Nanobody substitutions against a Sphingomonadaceae STAS domain-containing protein

Target sequence, possibly one domain of the full protein: MTTIKLPARCDRAAAEALFPEFVAAMGSGATEVDGSAVTQIGQSVLQLLVSARRSGNGATITRSDALTKAAEMTGLTGELFDGDKA

Starting nanobody (VHH) sequence: DVQLVESGGGLVQPGGSLRLSCAASGFTSSLDAMGWFRQAPGKEREFIGAIIWFLDTAYYAISERGRFTISRDNSKNTLYLQMNSLRPEDTAVYYCAAMRLFTLGYMEPSVYDYWGQGTLVTVSS

The site is mostly helical. Target Phe19, Phe22, Val23, Met26 and Leu48 supply a hydrophobic surface, accompanied by charged Arg12, Glu16 and Arg54 and polar Ser44, Gln47, Ser51 and Ser55. The binder engages it through CDR2 and CDR3. Numbering is sequential along each chain and follows no antibody scheme. All structures and binding effects here are computed predictions, not measurements. Each round is compared with the baseline, the best design so far.

Round 1. Leu55Asn in CDR2 is predicted to impair binding severely. Leucine rests against target Ala15 and Phe19, whereas the asparagine variant cannot be placed reliably. A polar amide is probably a poor partner for these nonpolar side chains. Leu55 stays.

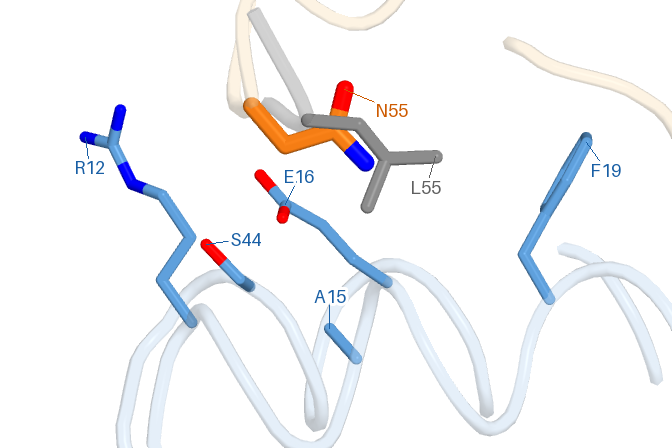
Leu55Asn laid onto the earlier design's pose, with the old side chain gray, the new one orange, and target residues including Ala15 and Phe19 blue. Each close-up shows one of several predicted models, with close polar atoms joined by dashes; some don't hold up in repeat predictions, and the text doesn't count them.

Round 2. With Thr103Asn in CDR3, the modelled interface improves greatly. Threonine only grazes target Ser55, while asparagine packs against it, and neighbouring binder Leu104 gains contact with target Phe19. The longer polar side chain may reach the serine more easily and help seat the loop. Asn103 enters the baseline.

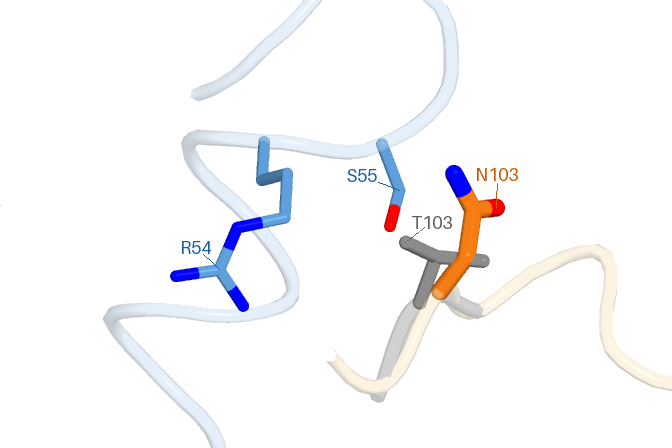
Thr103Asn with target Arg54 and Ser55.

Round 3. Asp56Arg in CDR2 and Asn103Pro in CDR3 make the modelled interface deteriorate sharply. Arginine replaces a salt bridge to target Arg12 with a glancing contact between like charges. Proline meets target Ser51 instead of Ser55, and binder Leu104 loses its backbone hydrogen bond to target Ser55. Charge reversal and a constrained backbone could both contribute, and neither substitution is kept.

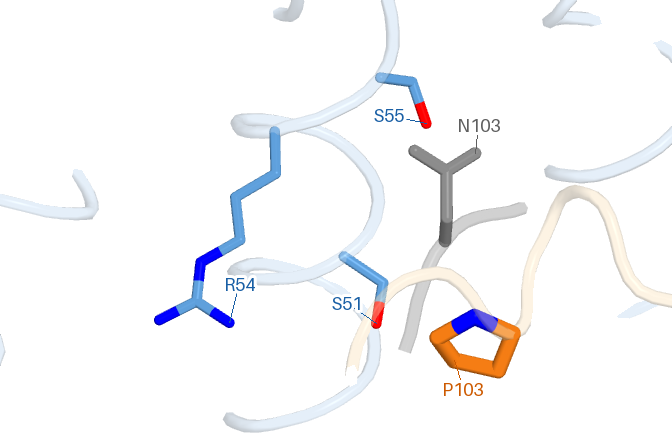
Asn103Pro with target Ser51, Arg54 and Ser55.

Round 4. Phe102Tyr in CDR3 is predicted to impair binding greatly. Phenylalanine lies against target Phe19, and its backbone hydrogen-bonds to target Arg54. Adding one hydroxyl leaves no dependable binding orientation, suggesting that this spot lacks the room or a polar partner for it. Phe102 stays.

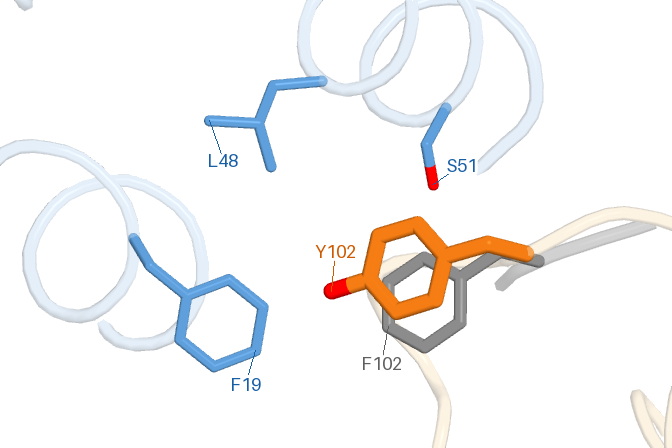
Phe102Tyr with target Phe19, Leu48 and Ser51.

Round 5. The CDR3 pair Asn103Ser and Tyr106Phe causes a large deterioration of the modelled interface. Phenylalanine preserves tyrosine's contacts with target Phe19 and Val23, but the shorter serine scarcely reaches target Ser55. Binder Leu101 and Phe102 lose contacts with target Arg54, and binder Leu104 leaves target Phe19. The loop seems less well seated, though either substitution could be responsible. Both are dropped.

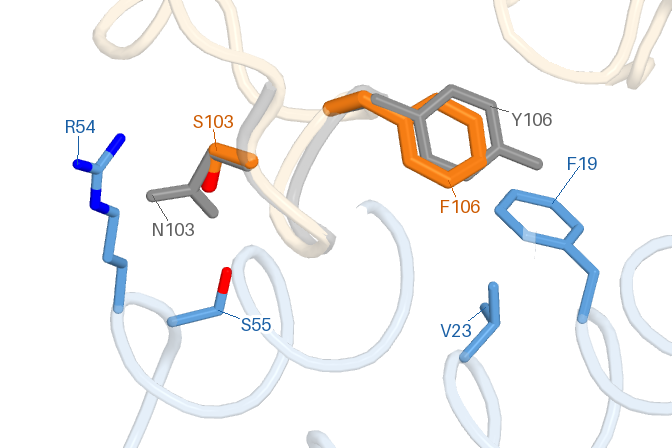
Tyr106Phe and Asn103Ser with target Phe19, Val23, Arg54 and Ser55.

Round 6. Thr57His and Tyr59Ile, both in CDR2, are predicted to impair binding strongly. Histidine, like threonine, only brushes target Glu16, and isoleucine takes over tyrosine's contact with target Phe19. These local contacts do not explain the result. Elsewhere, binder Phe102 loses its hydrogen bond to target Arg54 and binder Leu104 its contact with target Phe19, so the effect may be indirect. The baseline stands.

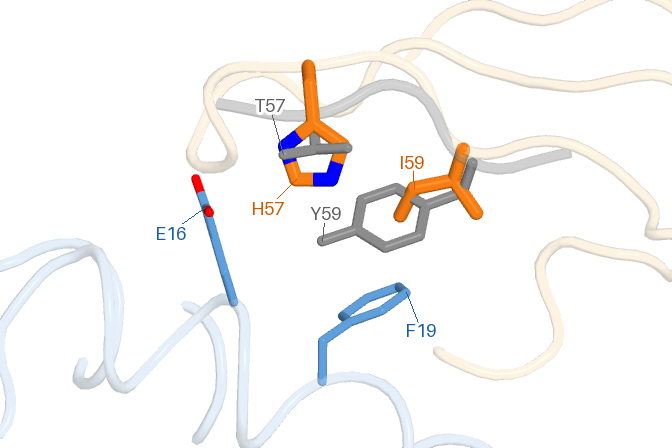
Tyr59Ile and Thr57His with target Glu16 and Phe19.

Round 7. With Asp56Gly and Phe102Trp, the modelled interface deteriorates severely. No reliable complex emerges. Glycine removes the carboxylate that pairs with target Arg12, and tryptophan may be too bulky for phenylalanine's place beside target Phe19. Their effects cannot be separated, and neither is retained.

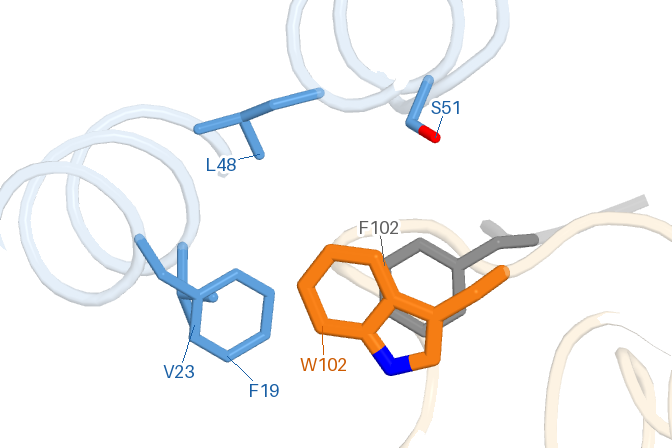
Phe102Trp laid onto the earlier design's pose, with target Phe19, Val23, Leu48 and Ser51.

Round 8. Phe54Glu in CDR2, together with Phe102Leu, is predicted to impair binding. Glutamate contacts target Gln43, Ser44 and Gln47 and hydrogen-bonds to the serine, but gives up the ring's contact with target Leu48. Leucine engages target Ser51 instead of Phe19. Binder Asp32 gains a hydrogen bond to target Gln47, while binder Asp56 loses its salt bridge. The new polar contacts apparently do not repay these losses, and the baseline is unchanged.

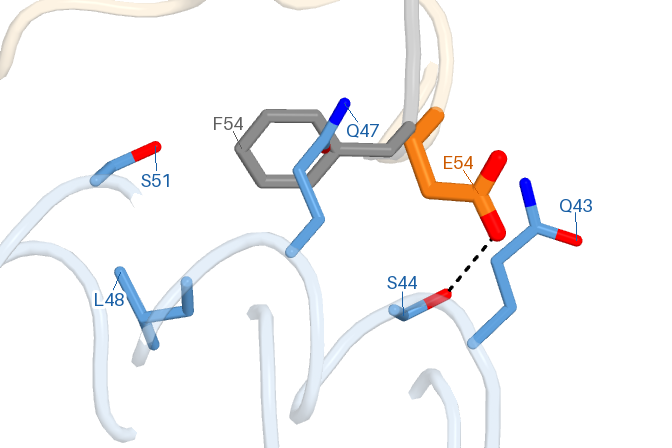
Phe54Glu with target Gln43, Ser44, Gln47 and Leu48.

Round 9. Leu101Gln and Leu104Val in CDR3 bring a large predicted impairment of binding. The variant has no trustworthy placement. In the baseline, Leu101 leans on target Arg54, and Leu104 nestles among target Phe19, Phe22, Met26, Ser51, Ala52 and Ser55. Valine may be too short for that pocket, although glutamine could also contribute. Both leucines stay.

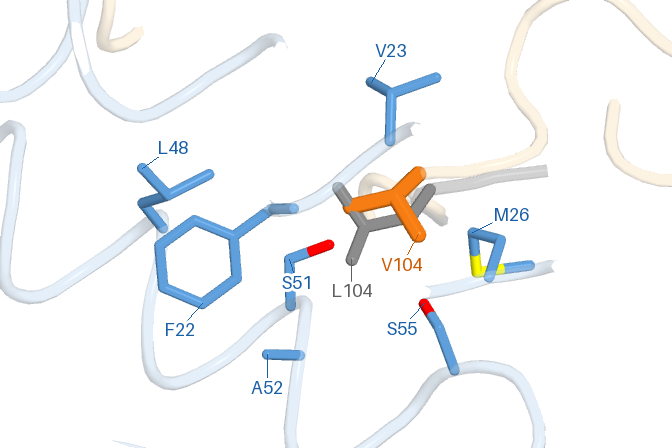
Leu104Val with target residues including Phe22, Met26 and Ala52.

Round 10. Gly105Leu in CDR3 is predicted to improve binding. Glycine makes only marginal contact with target Met26, whereas leucine lies against it. The gain plausibly comes from covering the methionine with a nonpolar side chain while preserving the other contacts. Leu105 joins Asn103 in the baseline.

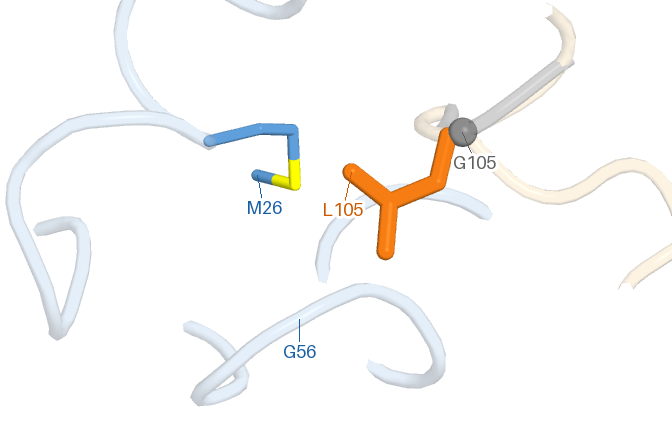
Gly105Leu with target Met26 and Gly56.

Round 11. After Phe54Tyr and Leu101Glu, the modelled interface deteriorates greatly. The binder shifts: its residue 54 leaves target Ser44, Gln47 and Leu48 for Glu16, and its residue 101 leaves target Arg54 for a salt bridge with Arg12. Binder Phe102 loses its backbone hydrogen bonds to the target. New charge pairs seem unable to replace the original fit, and both substitutions are dropped.

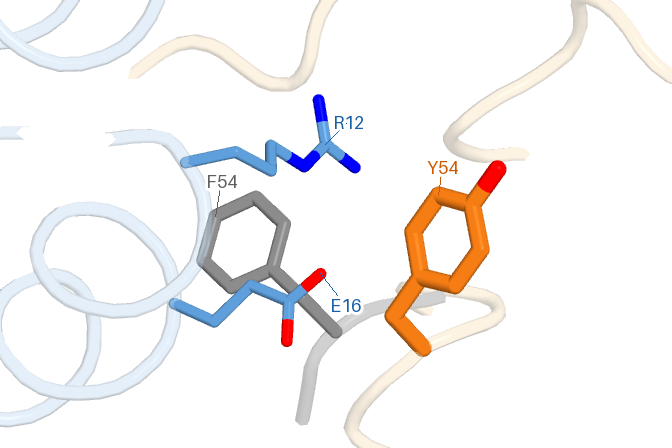
Phe54Tyr with target Arg12 and Glu16, the old binder laid onto the new pose.

Round 12. With Thr57Lys and Leu101Arg, the modelled interface improves. Threonine has no consistent target partner, while lysine forms a salt bridge with target Glu16. Arginine maintains packing against target Arg54 despite their like charges, though binder Phe102 loses its backbone hydrogen bond to that residue. The salt bridge is a plausible benefit, but neither substitution is tested alone. Both enter the baseline.

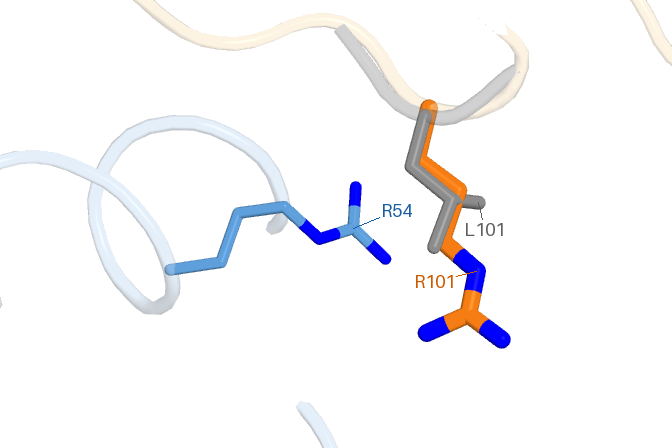
Leu101Arg with target Arg54.

Round 13. Leu104Ile is predicted to impair binding sharply. Isoleucine keeps most pocket contacts and the backbone hydrogen bond to target Ser55, but trades target Phe19 for Val23, which binder Tyr106 no longer contacts. Since the isomers match in size, the pocket appears sensitive to where the side chain branches. Leu104 stays.

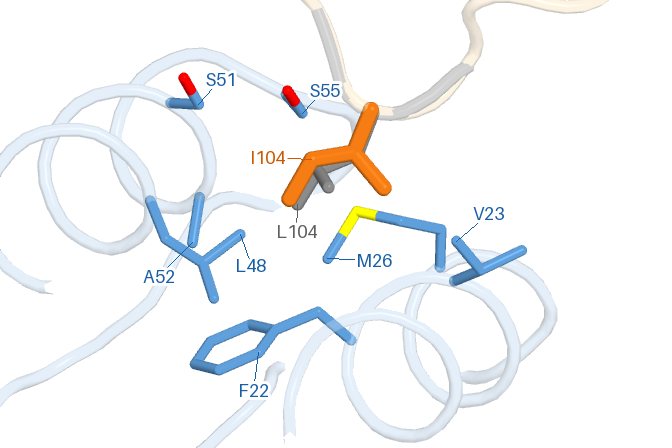
Leu104Ile with target residues including Phe22, Val23 and Met26.

Round 14. Asn103Thr restores the starting residue, and the modelled interface deteriorates greatly. Threonine still hydrogen-bonds to target Ser55 but lacks asparagine's packing there. Binder Phe102 exchanges its backbone hydrogen bond to target Ser51 for a packing contact. With round 2, this suggests that asparagine's fit matters beyond its ability to hydrogen-bond. Asn103 is retained.

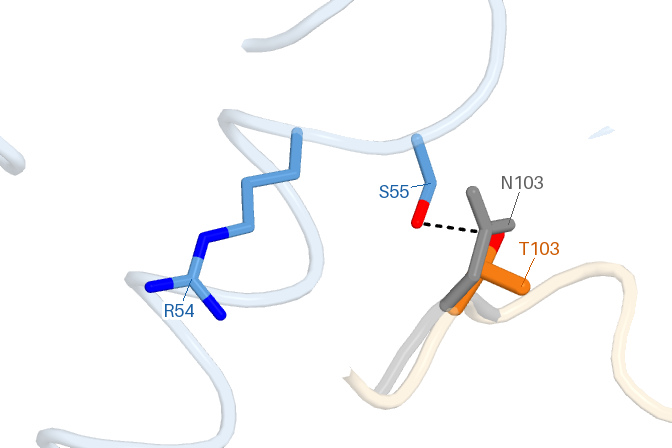
Asn103Thr with target Arg54 and Ser55.

Round 15. Combining Asn103Thr with Leu104Ala is predicted to impair binding severely. The binder finds no well-defined position. Threonine is already unfavorable alone, and alanine probably leaves much of the pocket at target Phe22, Met26 and Ala52 empty. Neither is carried forward.

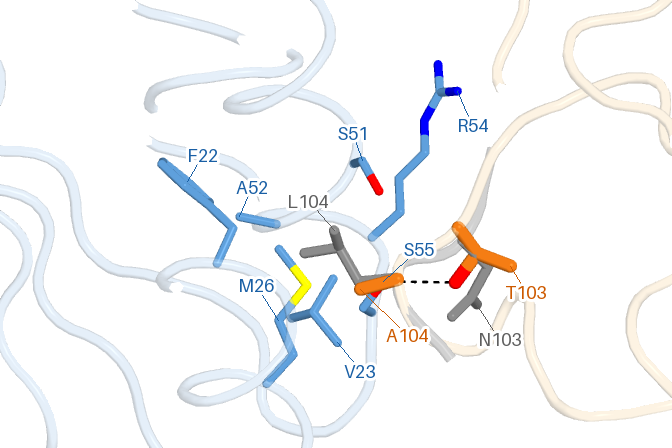
Leu104Ala and Asn103Thr with target residues including Phe22, Met26 and Ser55.

Round 16. Leu55Gln and Tyr106His produce a large deterioration of the modelled interface. The bound arrangement becomes uncertain. In the baseline, Leu55 covers target Ala15 and Phe19, and Tyr106 covers target Phe19 and Val23. More polar replacements likely suit this surface poorly, consistent with round 1, though their individual costs are unknown. The baseline holds.

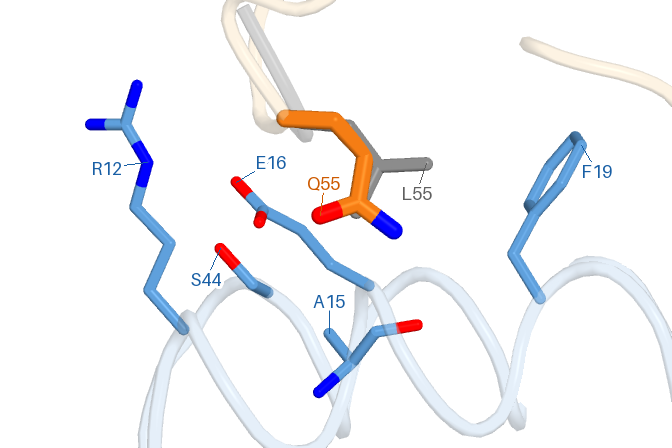
Leu55Gln with target residues including Arg12, Ala15 and Phe19.

Round 17. Phe54Pro is predicted to impair binding greatly. The backbone hydrogen bond to target Ser44 survives, but packing against target Ser44, Gln47 and Leu48 disappears. Binder Lys57 also loses its salt bridge, and binder Asn103 its packing against target Ser55. Proline probably covers too little surface and may distort CDR2. Phe54 stays.

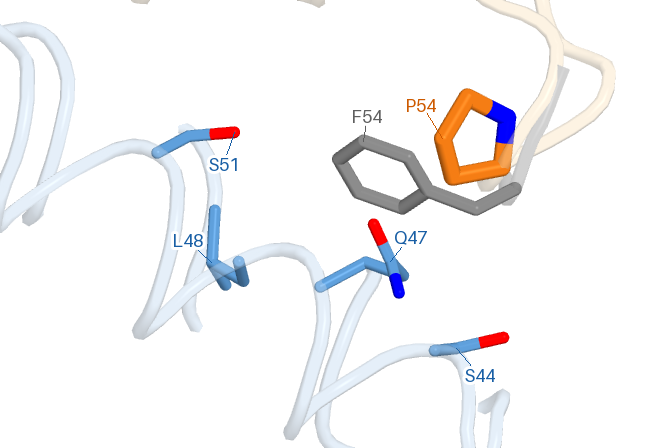
Phe54Pro with target Ser44, Gln47, Leu48 and Ser51.

The best design overall comes from round 12 and carries Thr57Lys, Leu101Arg, Thr103Asn and Gly105Leu. Its interface is modelled with confidence, and its predicted binding is greatly improved over the start.

Final sequence: DVQLVESGGGLVQPGGSLRLSCAASGFTSSLDAMGWFRQAPGKEREFIGAIIWFLDKAYYAISERGRFTISRDNSKNTLYLQMNSLRPEDTAVYYCAAMRRFNLLYMEPSVYDYWGQGTLVTVSS

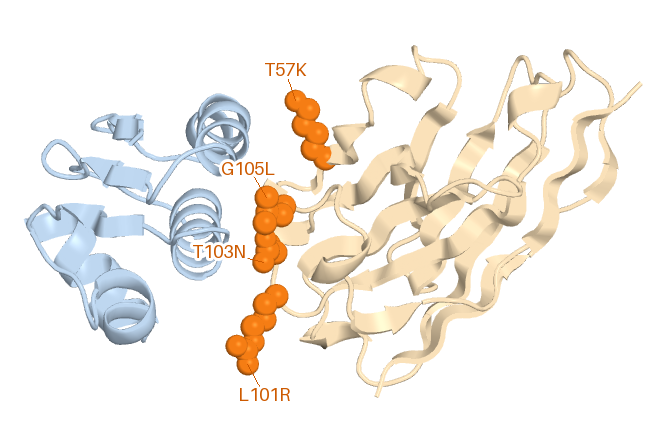
The final complex, with the target pale blue, the binder pale orange and side chains that differ from the start as orange spheres.

Against this target, the predictions favor closely fitted hydrophobic coverage of target Phe19, supplied by binder Ile52, Leu55, Tyr59, Phe102, Leu104 and Tyr106. In CDR3, they favor leucine at 104 for the pocket at target Phe22 and Ala52, leucine at 105 against target Met26, and asparagine at 103 against target Ser55. In CDR2, they favor phenylalanine at 54 over target Gln47 and Leu48. Support for an acid at binder 56 facing target Arg12, and for lysine at 57 facing target Glu16 alongside arginine at 101, comes only from paired substitutions.

The models argue against polar replacements at binder 55, proline at 54, an added hydroxyl at 102, and beta-branched residues at 103 or 104. They favor preserving the exact shapes of the central side chains and adding contacts from positions that make little use of the target surface.